The target was a core-binding (CB) domain-containing protein from Bacteroidaceae. The binding site lay across neighbouring helices and the loops beside them, a surface that mixed arginines with aromatic side chains and an exposed turn of glycines. The binder was a nanobody, numbered here sequentially along its chain, as is the target. All the structures and binding effects that follow were inferred by computation, and none was observed in an experiment.

Target sequence: MLSEFVYAAARGVSPSTAQNYRTAVRSFIRFNGGRDVPLSSLNADAVRCYERWLHGRGVCPNTSSCYMSSLRAICNKAAAKRLVKDKAPFKGVFTGNERTVK

Starting nanobody: QVQLQESGGGSVQAGGSLRLSCVASGSTDNIASTDWYRQAPGKQRELVAGIYANGDTEYGDFVKGRFTISRDNAKNTVYLQMDSLKPEDTAVYYCAAERRLPGWSQEMYWGHGTQVTVSS

In the starting model, the nanobody's CDR2 loop lay against the target's Arg30, Gly33 and Gly34. Binder Asp35 and Glu58 formed salt bridges with target Arg57, while Trp104 in CDR3 rested on a patch around target Phe28 and Phe31. Each candidate added mutations to the best design so far, called the parent.

## Candidate 1: E98F+S105L

The E98F+S105L variant was predicted to bind the target more tightly than its parent, the starting design. In CDR3, Glu98 had hydrogen-bonded to target Trp53, whereas Phe98 packed against both Trp53 and Arg57. An aromatic ring suits such neighbours because it can lie against an indole or the flat end of an arginine. Binder Ser105 had only grazed target Cys49, but leucine settled against Cys49 and Arg52.

Elsewhere, binder Glu58 gained a salt bridge to target Arg30, and binder Arg100 moved from target Phe31 to Asn32. Either mutation may have helped, and both were carried forward.

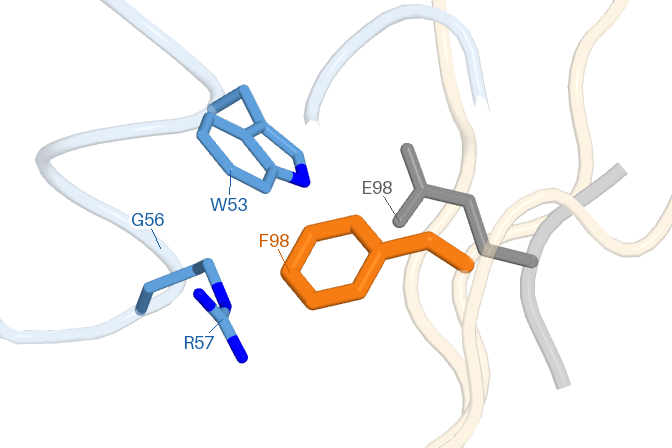
E98F beside target Trp53, Gly56 and Arg57, with the old side chain in gray, the new one in orange and target residues in blue. These views use one predicted model apiece and draw its polar contacts as dashes; the text counts only contacts that most of the models share.

## Candidate 2: D56Y+W104I

D56Y+W104I brought a large loss of predicted affinity. No reliable pose emerged, so only the parent's contacts offered clues. Binder Asp56 had paired with target Arg30, and Trp104 had covered a broad patch including target Phe28, Phe31, Ala46 and Cys49. Tyrosine lacks the charge for the first job, and isoleucine was probably too small for the second.

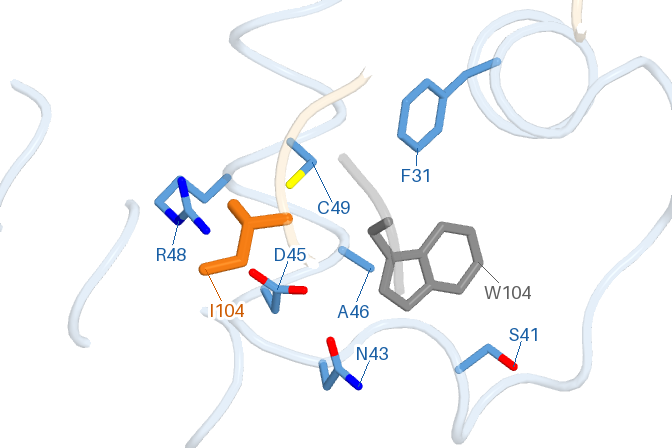
W104I, overlaid on the parent's pose, near target Phe31, Ser41, Asp45, Ala46 and Cys49.

## Candidate 3: Y52M+Q106Y

What Y52M+Q106Y did was sharply reduce predicted binding, again leaving the pose uncertain. In the parent, binder Tyr52 had leaned on target Arg30 and hydrogen-bonded to Arg57, while binder Gln106 had bonded to the backbone of target Phe31. Trading a rigid ring for flexible methionine, or a slim amide for bulky tyrosine, could have upset the fit.

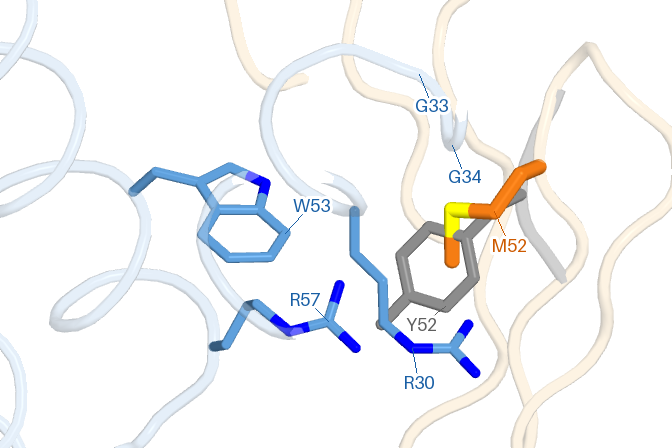
Y52M among target Arg30, Gly33, Gly34, Trp53 and Arg57.

## Candidate 4: D56E+F98I

The binder with D56E+F98I was a weaker predicted hit than the parent. The longer Glu56 kept the salt bridge to target Arg30 and also reached Arg26, but binder Glu58 lost its hold on Arg30. Ile98 only brushed target Trp53 and Arg57, where phenylalanine had sat firmly. This suggested that being hydrophobic was not enough at position 98.

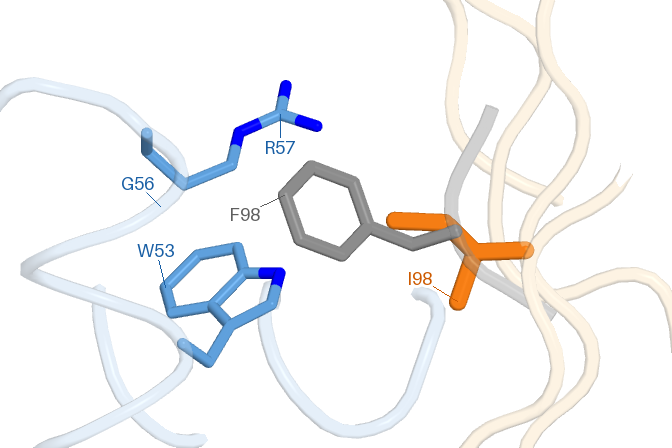
F98I next to target Trp53, Gly56 and Arg57.

## Candidate 5: Y52W+R100Y

Y52W+R100Y left the modelled hold on the target far looser, with no dependable pose. Replacing binder Arg100 removed a positive charge near target Arg35, which might have been welcome, but also gave up the arginine's hydrogen bond to target Asn32. Tryptophan may have been too large for Tyr52's place between target Arg30 and Arg57. Candidate 1 remained the parent.

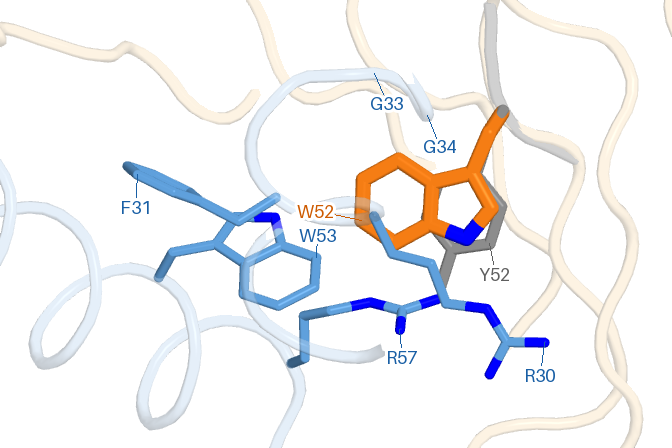
Y52W, overlaid on the parent's pose, near target Arg30, Phe31, Trp53 and Arg57.

## Candidate 6: Y52F+F98L

The Y52F+F98L complex was computed to be less tightly bound than the parent's. Without its hydroxyl, binder residue 52 lost the hydrogen bond to target Arg57, though the ring now packed against Arg30, Trp53 and Arg57. Leu98 made only glancing contact with target Trp53, echoing the earlier isoleucine. Binder Glu58 also let go of target Arg30, while framework Leu47 picked up contact with target Arg57.

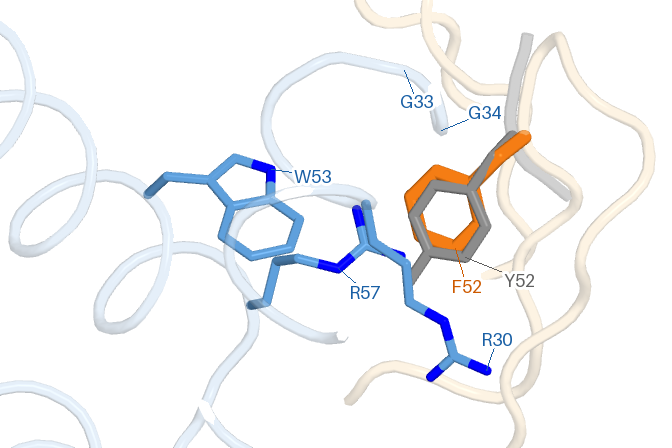
Y52F with target Arg30, Gly33, Gly34, Trp53 and Arg57.

## Candidate 7: Y52F+F98W

Y52F+F98W gave a gain in predicted affinity. Phe52 again lay against target Arg30, Trp53 and Arg57, while Trp98 kept the old contacts with Trp53 and Arg57 and extended over target Gly56. Binder Asp56 also gained a salt bridge to target Arg26.

This candidate differed from the previous one only at position 98, so tryptophan was clearly favored over leucine there. Its broad face probably made good use of the helix surface left open by glycine. The separate contribution of Y52F stayed unknown, and both mutations entered the new parent.

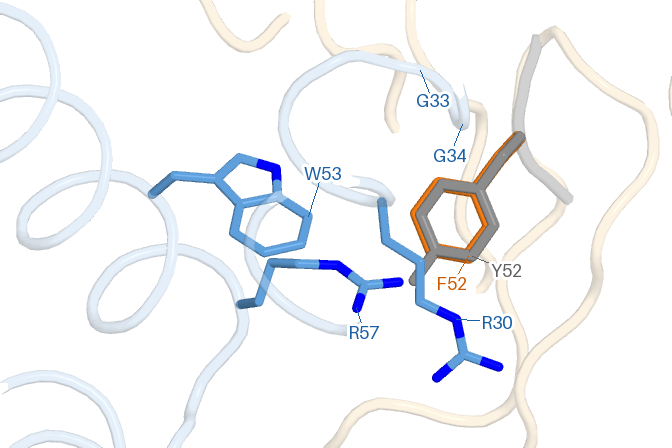
Y52F in the region of target Arg30, Gly33, Gly34, Trp53 and Arg57.

## Candidate 8: N54S+W98R+L105T

The effect of N54S+W98R+L105T was to reduce predicted binding. Arg98 still touched target Trp53, but it placed a positive charge beside target Arg57, and binder Tyr37 and Phe52 both lost contact with that arginine. Thr105 scarcely reached target Cys49. In CDR2, Ser54 kept the backbone hydrogen bond to target Gly33 but lacked asparagine's bond to Gly34. Charge repulsion and thinner packing were both plausible causes.

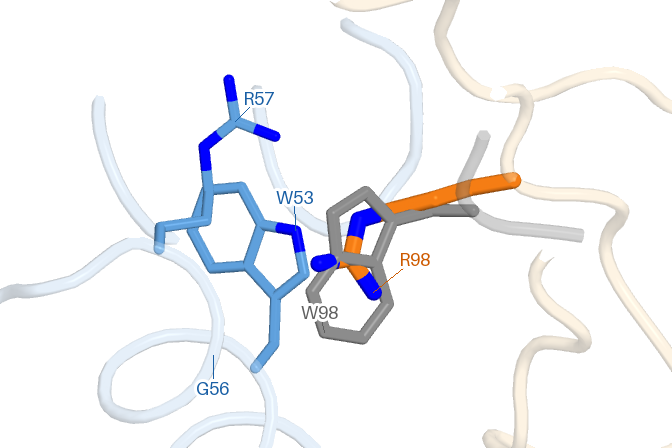
W98R facing target Trp53, Gly56 and Arg57.

## Candidate 9: A53I+N54S+P102S

The binder with A53I+N54S+P102S was a stronger predicted hit than the parent. Ala53 had simply rested on target Gly33, whereas Ile53 also reached Arg35 and made a backbone hydrogen bond with Gly33. Ser54 kept its own backbone link to Gly33 and this time also hydrogen-bonded to the backbones of both Gly33 and Gly34. Glycines leave the main chain accessible, which suits a small polar partner.

Binder residue 102 had no consistent target contact as either proline or serine, so the contacts could not explain any part it played. All three mutations were carried forward, with the credit undivided.

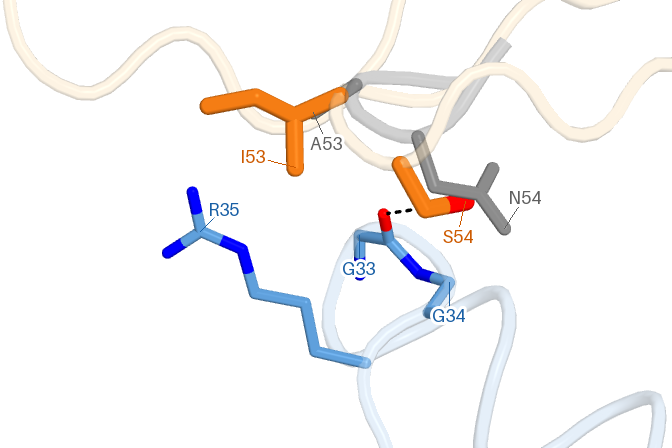
N54S and A53I alongside target Gly33, Gly34 and Arg35.

## Candidate 10: A32S+F52H+D56R

A32S+F52H+D56R left the predicted grip much looser than the parent's. Arg56 gave up the salt bridges to target Arg26 and Arg30, as expected when an acid becomes a base. His52 bonded to the backbone of target Arg30 but no longer packed against Trp53 or Arg57. Neighbouring binder Ile53 and Thr57 lost backbone hydrogen bonds, suggesting that CDR2 had become less well seated. In CDR1, Ser32 only skimmed target Gly33, as alanine had.

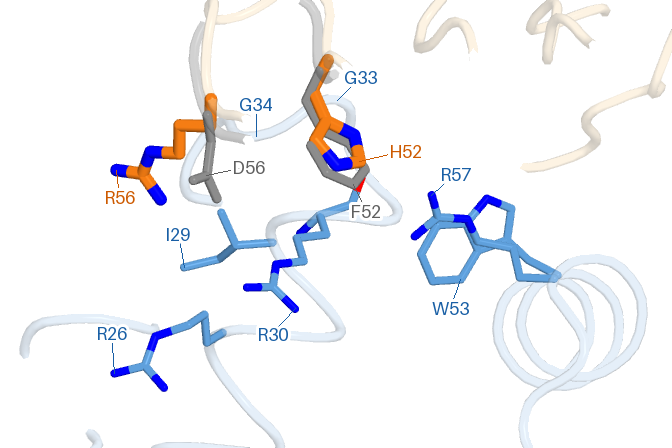
F52H and D56R near target Arg26, Ile29, Arg30, Trp53 and Arg57.

## Candidate 11: F52H+D56Y+W104L

The F52H+D56Y+W104L variant was predicted to bind far less tightly than the parent, and its pose could not be trusted. It removed Phe52's ring from beside target Trp53, Asp56's charge from beside target Arg26 and Arg30, and Trp104's wide cover of the Phe31 patch. Both replacements of Trp104 came with D56Y, so their costs could not be separated.

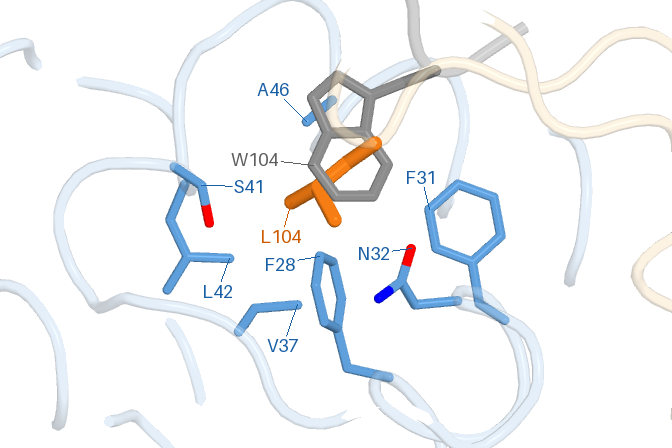
W104L near target Phe28, Phe31, Asn32, Ser41 and Ala46.

## Candidate 12: D56W+L105I+Q106F

D56W+L105I+Q106F produced a steep drop in predicted affinity. Trp56 lay against target Arg26, Ile29 and Arg30 but could not form salt bridges. Phe106 spread across target Phe31, Arg52 and Trp53 at the cost of glutamine's hydrogen bond to the Phe31 backbone, and Ile105 hardly met target Cys49. The extra aromatic packing apparently failed to repay what was lost.

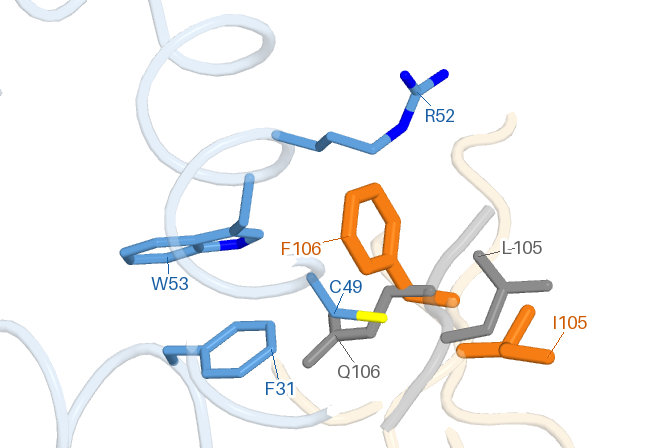
Q106F and L105I beside target Phe31, Cys49, Arg52 and Trp53.

## Candidate 13: D35W+W98M

What D35W+W98M did was cut predicted binding severely. In CDR1, Trp35 still touched target Arg57, but aspartate's salt bridge was gone. Met98 retained target Trp53 while losing Gly56 and Arg57. Binder framework residues Tyr37 and Leu47 also parted from Arg57, so the likely problem was the dismantling of the pocket around this arginine.

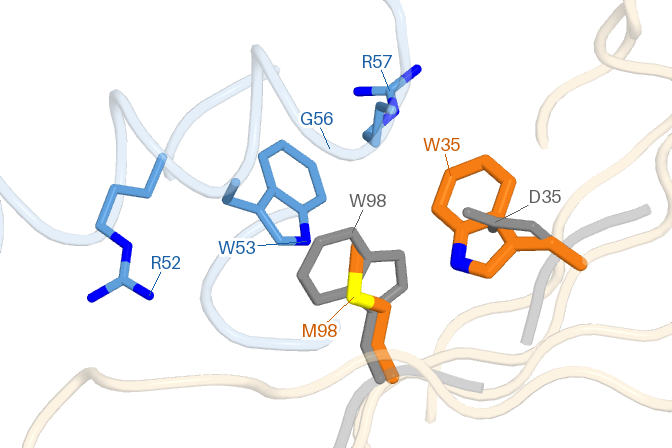
W98M and D35W near target Arg52, Trp53, Gly56 and Arg57.

## Candidate 14: F52L+E58D

The binder with F52L+E58D was a much weaker predicted hit than the parent. In CDR2, Asp58 preserved glutamate's salt bridges to target Arg30 and Arg57, but Leu52 fell short of target Trp53 and Arg57. Binder Ile53 and Ser54 also lost hydrogen bonds to the target's glycine turn. The missing ring looked the likelier cause, although the shorter acid could have pulled the loop out of place.

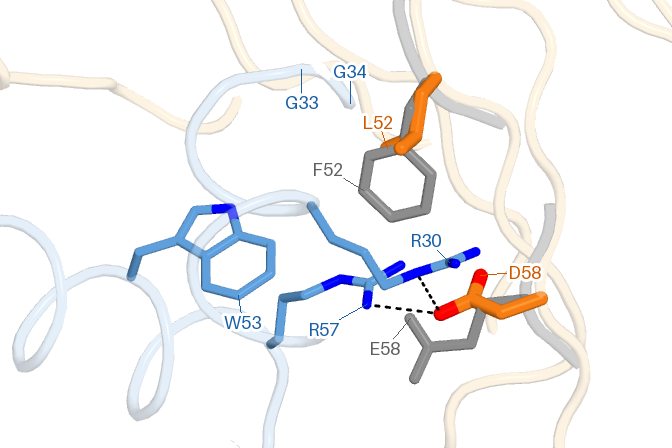
F52L and E58D among target Arg30, Gly33, Gly34, Trp53 and Arg57.

## Candidate 15: S54L+D56N

S54L+D56N loosened the modelled hold on the target. Leu54 kept the backbone link to target Gly33 and reached Arg35, but it had no hydroxyl to offer the glycines. Asn56, close to aspartate in shape but neutral, lost the pairing with target Arg26 and Arg30, and binder Thr57 lost its bond to Arg30. That hinted that charge mattered at position 56.

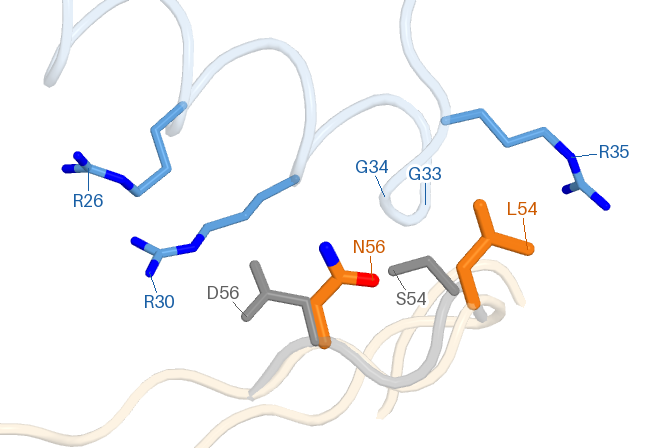
S54L and D56N beside target Arg26, Arg30, Gly33, Gly34 and Arg35.

## Candidate 16: D56E+W98D

The D56E+W98D complex was predicted to be weaker than the parent's. Glu56 paired with target Arg30 but here missed Arg26. Asp98 formed a salt bridge with target Arg57, yet gave up tryptophan's packing on Trp53 and Gly56, while binder Tyr37 and Leu47 lost contact with Arg57. With Asp35 and Glu58 already serving that arginine, another acid was probably worth less than a ring.

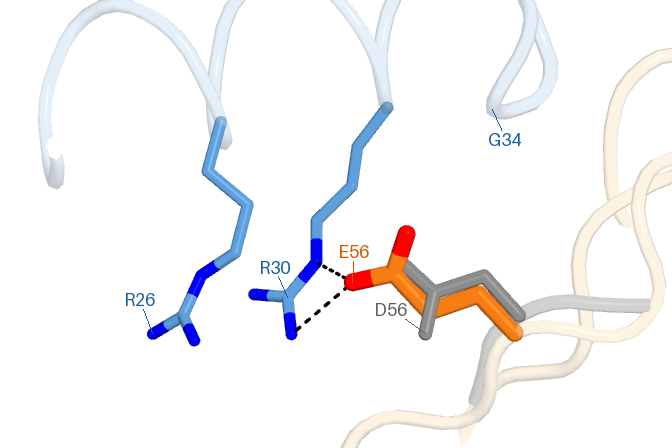
D56E near target Arg26, Arg30 and Gly34.

## Candidate 17: I53S+Q106V

I53S+Q106V brought a loss of predicted affinity. Ser53 added a hydrogen bond to the backbone of target Gly33 but no longer reached Arg35. Val106 still touched target Phe31 without bonding to its backbone, a role that binder Arg100 took up. Binder Leu105 also slipped off target Cys49. The new hydrogen bonds seemed too little to offset these losses.

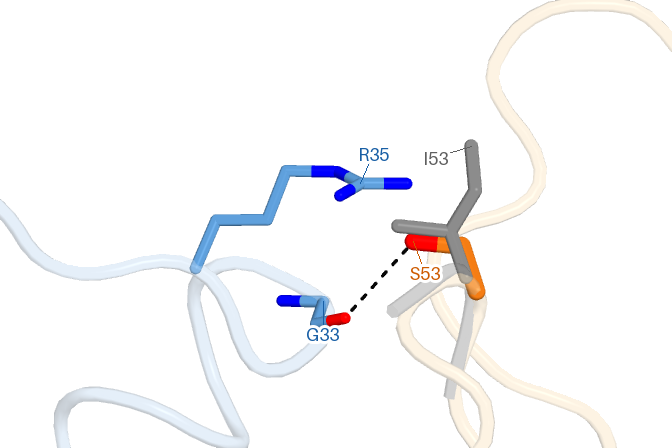
I53S next to target Gly33 and Arg35.

## The best design and what the target wants

Candidate 9 was the best overall, differing from the start by Y52F+A53I+N54S+E98W+P102S+S105L. It was predicted to bind far better than the starting nanobody, with a confidently modelled interface.

Final nanobody: QVQLQESGGGSVQAGGSLRLSCVASGSTDNIASTDWYRQAPGKQRELVAGIFISGDTEYGDFVKGRFTISRDNAKNTVYLQMDSLKPEDTAVYYCAAWRRLSGWLQEMYWGHGTQVTVSS

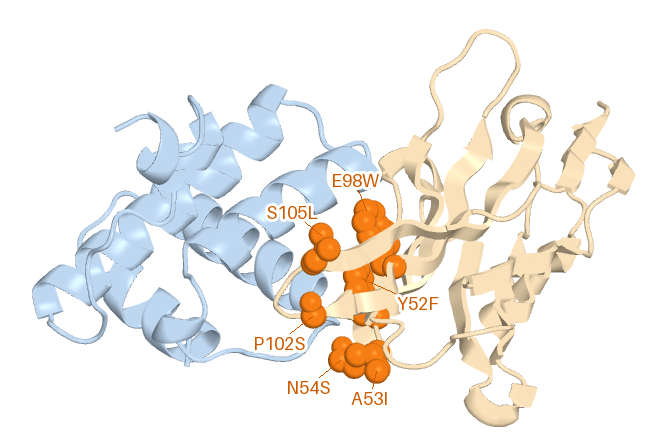
The whole final complex, with the target in pale blue, the binder in pale orange and side chains that differ from the start as orange spheres.

Because mutations always came in groups, most preferences were inferred from recurring patterns. The predictions favored aromatic faces around target Trp53 and Arg57, with a large ring at binder position 98, best of all tryptophan, and a six-membered ring at 52. Binder Trp104 covered the patch around target Phe28 and Phe31, with Leu105 against Cys49 and Gln106 bonding to the Phe31 backbone.

They also favored acids facing the target's arginines: binder Asp35 for Arg57, Asp56 for Arg26 and Arg30, and Glu58 for Arg30 and Arg57. At the glycine turn, the preferred design paired hydrophobic Ile53 with small, polar Ser54, both holding the target's backbone.

The changes to avoid, by these predictions, were positive charge at binder positions 56 or 98, loss of the acids at 35 or 56, and non-aromatic replacements at 52, 98 or 104. Bulk alone was no remedy, since candidates with tryptophan at 35, 52 or 56, or an aromatic at 106, all fared much worse in the models.